The target is an ATP-binding protein from Pseudomonadota.

Target sequence: MGMSRDTLMKYLTEAFPDAEITLTDLAGDDNHWQAEIVSTAFAGVPRVRQHQMVYDALKGDMGGVLHALALKTRAP

Starting binder sequence: DNHHLTPQERRTMKDLWRLVRKRLKEVGDPKLIEILDQYKPGPSTVDEVTDLHEVIVELSAKVPGLQPIAARFLKAFMEILAQQ

In silico complex, binder last:
């Protein structure tokens, strides 16, 4: 089960309100996403923990989206 | 935070890595197998699990049948992180 771009953007924006977020639909199917997230919340945070922060924020597993979400995270 | 996996975690990741590799071999795209073989015989550290998970998600957009394995990979990854 997939998640729409708008729904995923809403969840990410709520979790990281200062972030610049770019979503790419990897297969054109509303099911496989890449999210690039640039946020001050990631400053000084190791990449694994940055990814952990994102997945924790989406802990509701919005219909299985987490297994189909690739992450690119960094500080500005 | 780049910790080595416990023996149990390594076994789990090795099993999942093997399942992905098997599916890629069934598809027959040697370029995708070459990418996966960079992690042979499976990830040893948390950073490698993170990298491999990202790769598997990207591949699941192209390769039928990888999505259930990607889900198992993320579940195992989140369990590893929860132990930290």
């Amino acid at each position: 089960m997939g998640m729409s771009r708008d729904t995923l953007m809403k969840y990410l924006t709520e979790a990281f309100p200062d972030a610049e977020i770019t979503l790419t639909d990897l297969a054109g199917d509303d099911n496989h996403w890449q999210a690039e997230i640039v946020s001050t919340a990631f400053a000084g945070v190791p990449r694994v923990r940055q990814h952990q922060m994102v997945y924790d924020a989406l802990k509701g597993d919005m219909g299985g989206v987490l297994h189909a979400l690739a992450l690119k995270t960094r500080a500005p | 935070d780049n910790h080595h996996l416990t023996p149990q975690e390594r076994r789990t990741m090795k099993d999942l890595w093997r399942l992905v590799r098997k599916r890629l071999k069934e598809v027959g795209d040697p370029k995708l197998i070459e990418i996966l073989d960079q992690y042979k015989p499976g990830p040893s550290t948390v950073d490698e699990v993170t990298d491999l998970h990202e790769v598997i998600v990207e591949l699941s957009a192209k390769v039928p049948g990888l999505q259930p394995i990607a889900a198992r990979f993320l579940k195992a990854f989140m369990e590893i992180l929860a132990q930290q």

All structures and outcomes here are computed predictions, with no experimental confirmation.

## Round 1: D51W

Would D51W be a gain or a loss for binding to the target? A large predicted loss. Asp51, on the binder's third helix, forms a salt bridge with the target's Arg47. Tryptophan replaces that negative charge with a bulky ring, and the binder can no longer be placed reliably on the target.

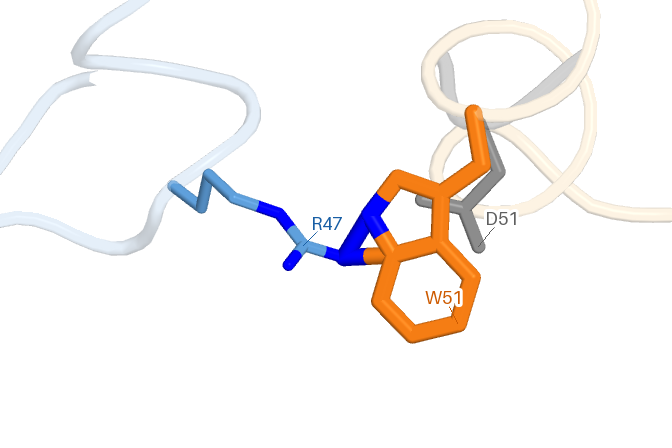
D51W beside target Arg47, with the old side chain in gray, the new one in orange and target residues in blue. Each close-up shows one of several predicted models, with close polar atoms joined by dashes; the discussion ignores those that don't recur across predictions.

## Round 2: L74F

What would you expect L74F to do to binding strength? It is predicted to strengthen it greatly, and the edit joins the parent sequence. On the binder's fourth helix, leucine and phenylalanine both rest against target Tyr55, Leu66 and His67, but the larger aromatic ring may fill this patch better. Binder His53 also gains contact with target His67 and a hydrogen bond to the backbone of target Leu69, while binder Leu81 adds a backbone hydrogen bond to target Gln52.

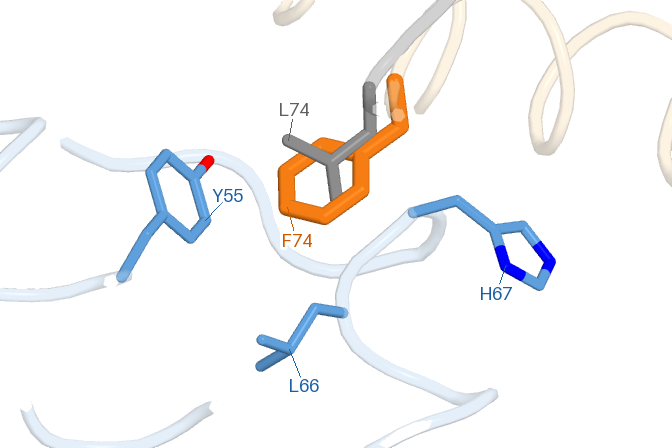
L74F with target Tyr55, Leu66 and His67.

## Round 3: S60A

What does S60A do to the strength of the complex? It strengthens the modelled complex and is carried forward. Ser60, on the binder's third helix, hydrogen bonds to target His32, which alanine only grazes. The contacts don't explain the gain, though alanine's preference for helices may contribute.

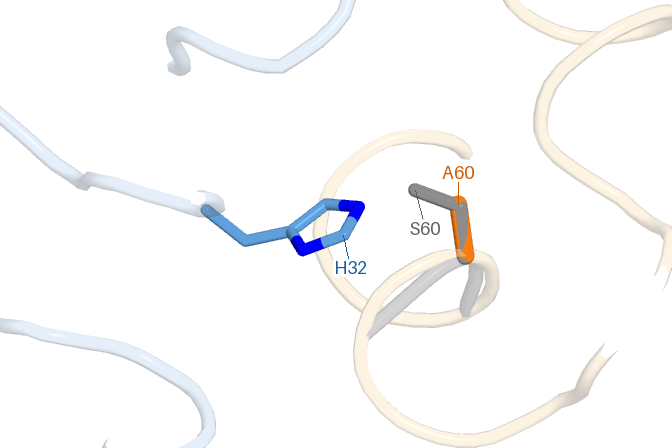
S60A with target His32.

## Round 4: D51Q

Would D51Q help or hurt binding? It hurts predicted binding badly. Glutamine is polar and much smaller than tryptophan, yet the binder again has no dependable placement. That points to the missing charge, which lets binder Asp51 pair with target Arg47, as a likely part of the problem.

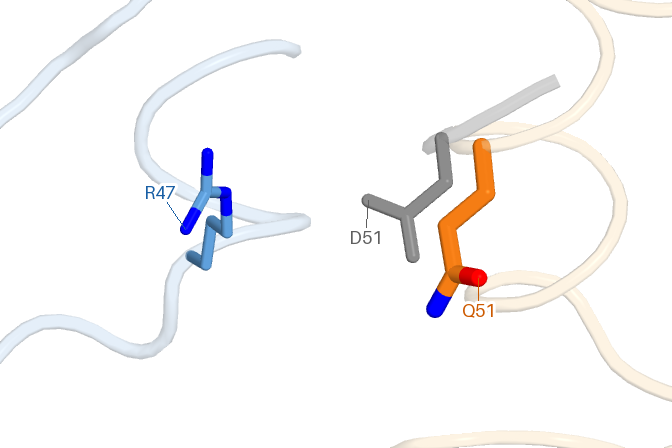
D51Q with target Arg47.

## Round 5: F74H

How would you expect F74H to affect binding, if at all? The prediction is much weaker binding. Histidine keeps phenylalanine's contacts with target Tyr55, Leu66 and His67, and adds a hydrogen bond to the Leu66 backbone. However, binder His53 loses its hold on target His67 and Leu69. A smaller, more polar ring seems a poor match for this patch, even with the added bond.

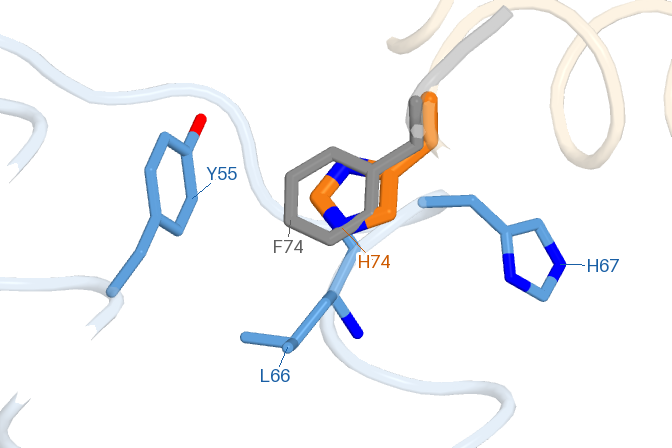
F74H with target Tyr55, Leu66 and His67.

## Round 6: D51E/L81H

What does D51E/L81H do to the complex? It weakens it sharply in the prediction, leaving no trustworthy arrangement to inspect. In the parent sequence, Asp51 pairs with target Arg47, and Leu81 on the fourth helix meets target Gln52. Glutamate keeps the charge but lengthens the side chain, while histidine makes a hydrophobic position more polar. Either edit, or both, could be responsible.

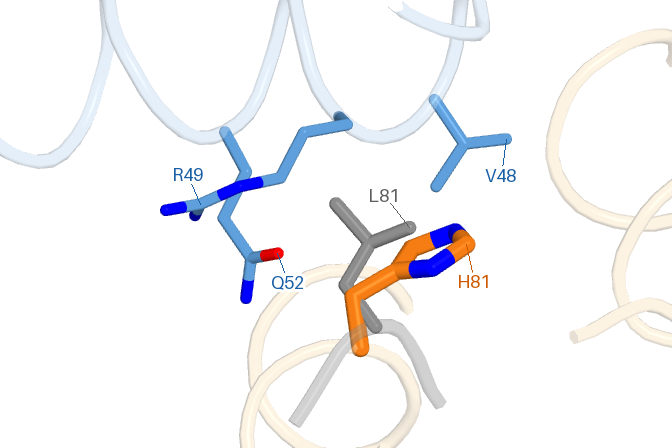
L81H with target Val48, Arg49 and Gln52.

## Round 7: V57E

Is V57E a gain or a loss for binding? A heavy computed loss. Val57, on the binder's third helix, lies against target Ala68, Leu69 and Ala70, where a loop runs into a strand. With glutamate, the binder's placement becomes uncertain, plausibly because burying a charge against these nonpolar residues is costly.

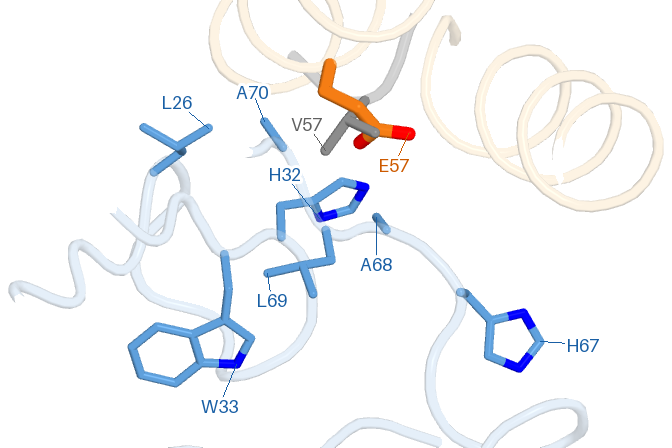
V57E with target residues including Ala68, Leu69 and Ala70.

## Round 8: Q84E

What would you expect from Q84E? Binding is predicted to weaken greatly. Gln84, the binder's last residue, leans on target Arg49, and glutamate turns that contact into a salt bridge. The pairing looks attractive, so the contacts leave this loss unexplained.

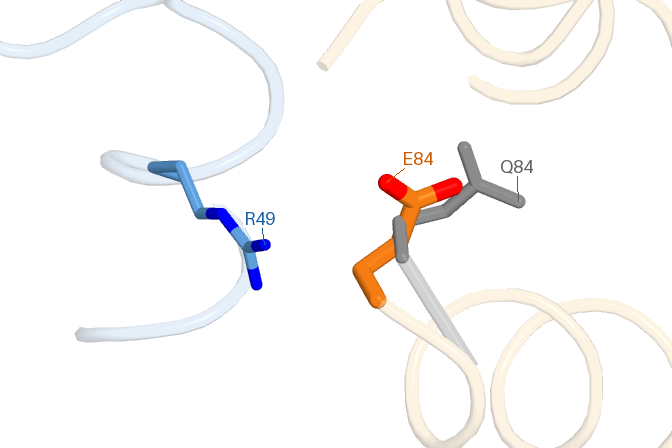
Q84E with target Arg49.

## Round 9: R21K/Q67E

What does R21K/Q67E do to the strength of the complex? It weakens the modelled complex. Position 21, on the binder's first helix, has no lasting target contact before or after. On the fourth helix, Gln67 only brushes target His32 and His67, whereas glutamate hydrogen bonds to both. Meanwhile, binder His53 loses its bond to the target's Leu69 backbone. That may outweigh the new bonds, but the effects of the two edits cannot be separated.

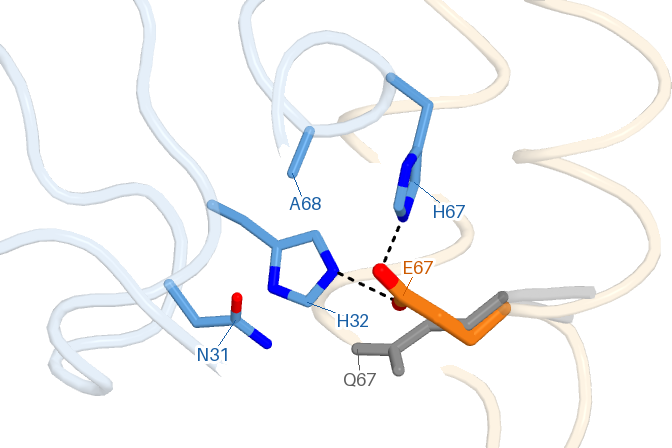
Q67E with target Asn31, His32, His67 and Ala68.

## Round 10: M78V

Would M78V be a gain or a loss? A large loss in predicted binding. Met78 reaches from the binder's fourth helix to target Tyr55, while the shorter, branched valine makes no consistent target contact. Binder Phe77 settles against that tyrosine instead, but apparently cannot make up for methionine's long, flexible side chain.

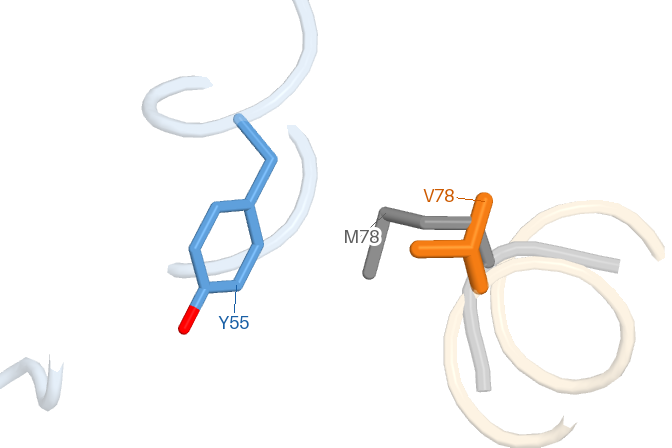
M78V with target Tyr55.

## Round 11: F77R

What do you expect F77R to do to binding? It is predicted to weaken it severely. Phe77, on the binder's fourth helix, only skims target Tyr55, whereas arginine presses against it and forms a hydrogen bond. Binder Ala61 also gains contact with target Ala27. However, binder His53 loses its own bond to Tyr55 and its contact with target His67, and binder Thr50 parts from target His51. Arginine may be displacing more useful interactions than it adds.

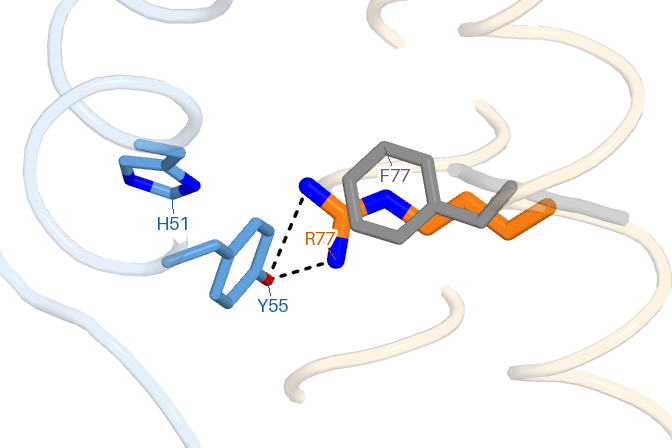
F77R with target His51 and Tyr55.

## Round 12: F74L

What does F74L, a return to the starting residue, do to the complex? It makes the modelled complex far weaker. Leucine still meets target Leu66 and His67 but here misses Tyr55. Binder His53 loses its links to target His67 and Leu69, and the salt bridge from binder Asp47 to target Arg47 disappears. As in rounds 2 and 5, phenylalanine seems to support contacts beyond its own.

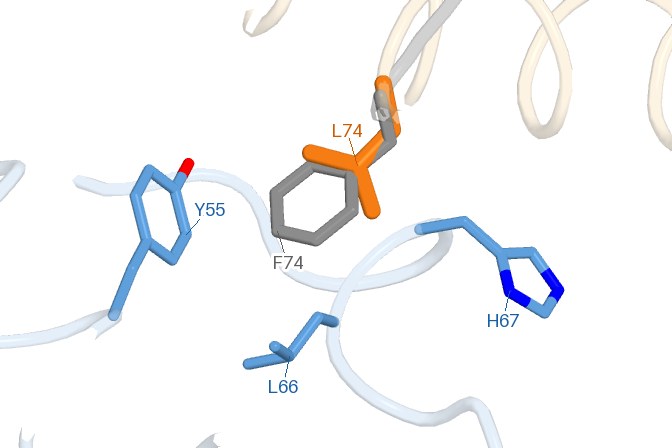
F74L with target Tyr55, Leu66 and His67.

## Round 13: H53I/A71N

Is H53I/A71N a gain or a loss for binding? A major predicted loss. His53, on the binder's third helix, touches target His67 and hydrogen bonds to target Tyr55 and the Leu69 backbone. Isoleucine keeps none of this, while binder position 71 still meets target His67 as asparagine. The binder also loses Asp47's salt bridge and Leu81's backbone hydrogen bond. Removing histidine looks the likelier cause, though neither edit is tested alone.

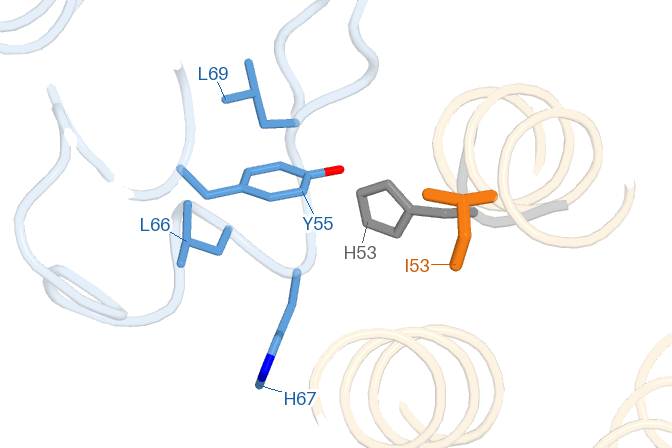
H53I with target Tyr55, Leu66, His67 and Leu69.

## Round 14: L81A

How would you expect L81A to change binding? The prediction is weaker binding. Alanine still touches target Gln52, but without the backbone hydrogen bond. Binder Phe77 gains contact with target Val48 and His51, and binder Glu58 with target Leu26. In exchange, binder Asp47 loses its salt bridge, and binder His53 its bond to target Tyr55 and contact with target His67. Leucine's bulk may help keep the interface aligned.

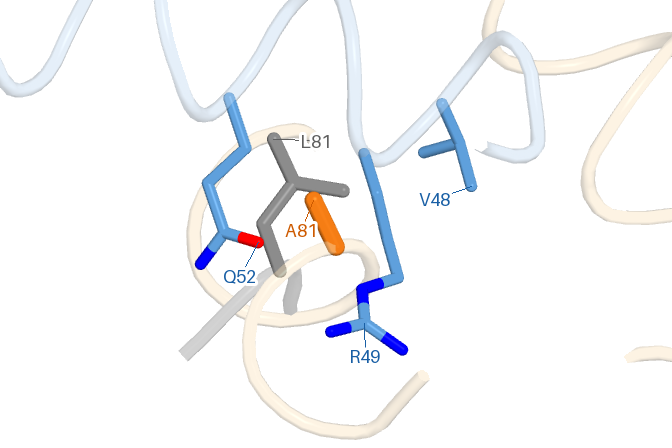
L81A with target Val48, Arg49 and Gln52.

## Round 15: D1S/Q67D

What does D1S/Q67D do to the strength of the complex? It strengthens the predicted complex, and both edits enter the parent sequence. The binder's first residue has no persistent target contact either way. At binder position 67, aspartate replaces glutamine's glancing contacts with a hydrogen bond to target His32. It may fit better than the longer glutamate of round 9, but each comes with a second edit, so the credit is uncertain.

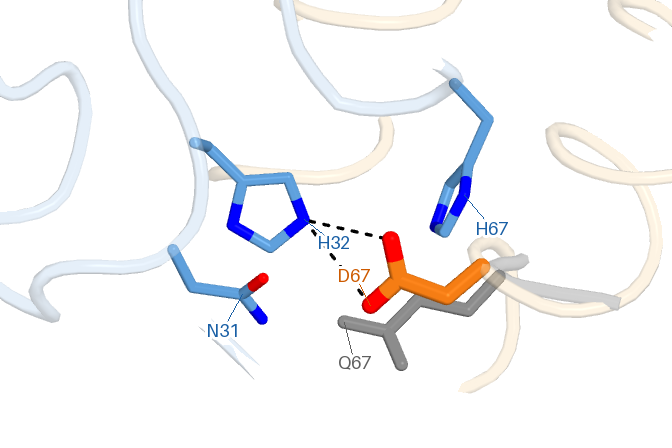
Q67D with target Asn31, His32 and His67.

## Round 16: A71K

Would A71K be a gain or a loss for binding? A predicted loss. Ala71, on the binder's fourth helix, sits against target His67. Lysine keeps that contact, and binder Asp47 gains one with target Val48. The contacts offer no clear reason, though a long, charged side chain may fit less comfortably here.

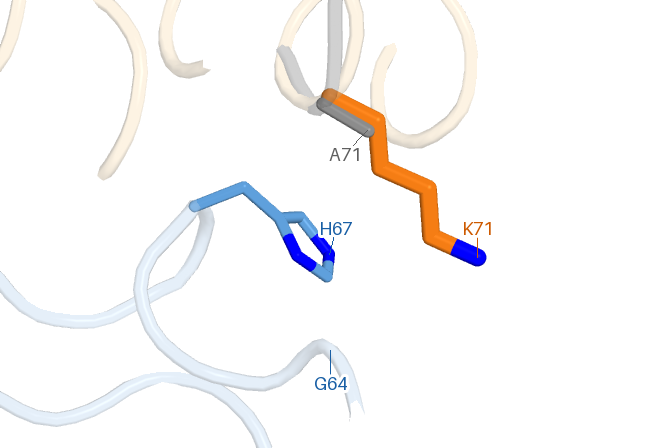
A71K with target Gly64 and His67.

## What this target wants

The best design in the series carries D1S/S60A/Q67D/L74F. Its interface is modelled with confidence, and it is predicted to bind far better than the start.

Final binder sequence: SNHHLTPQERRTMKDLWRLVRKRLKEVGDPKLIEILDQYKPGPSTVDEVTDLHEVIVELAAKVPGLDPIAARFFKAFMEILAQQ

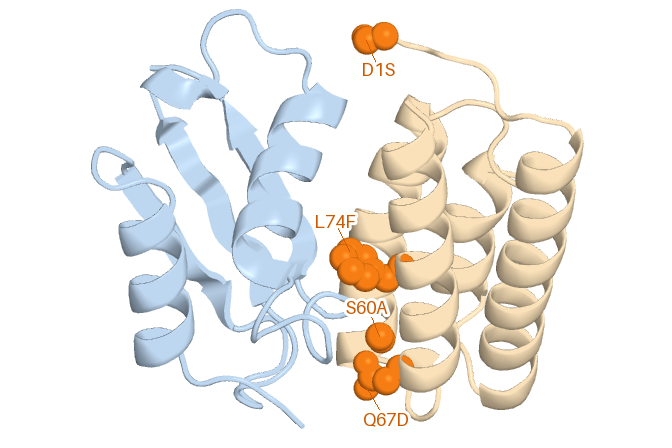
The whole final complex, with the target in pale blue, the binder in pale orange and side chains that differ from the start as orange spheres.

The predictions favor a binder whose third and fourth helices cover the target around Tyr55 and the stretch from Leu66 to Ala70. On the binder, that means phenylalanine at 74, a long hydrophobic side chain at 78, nonpolar valine at 57, and keeping Phe77 and Leu81. Alanine is preferred over serine at 60 and over lysine at 71.

Among the binder's polar residues, the predictions most clearly favor aspartate at 51, facing target Arg47. Paired edits more tentatively support histidine at 53, bonded to target Tyr55 and Leu69, and aspartate at 67, bonded to target His32.

They disfavor putting glutamate at binder positions 57 or 84 or arginine at 77, and shrinking the side chains at 74, 78 or 81. A new hydrogen bond or salt bridge is no guarantee of better predicted binding, especially when binder His53 loses contacts in the exchange.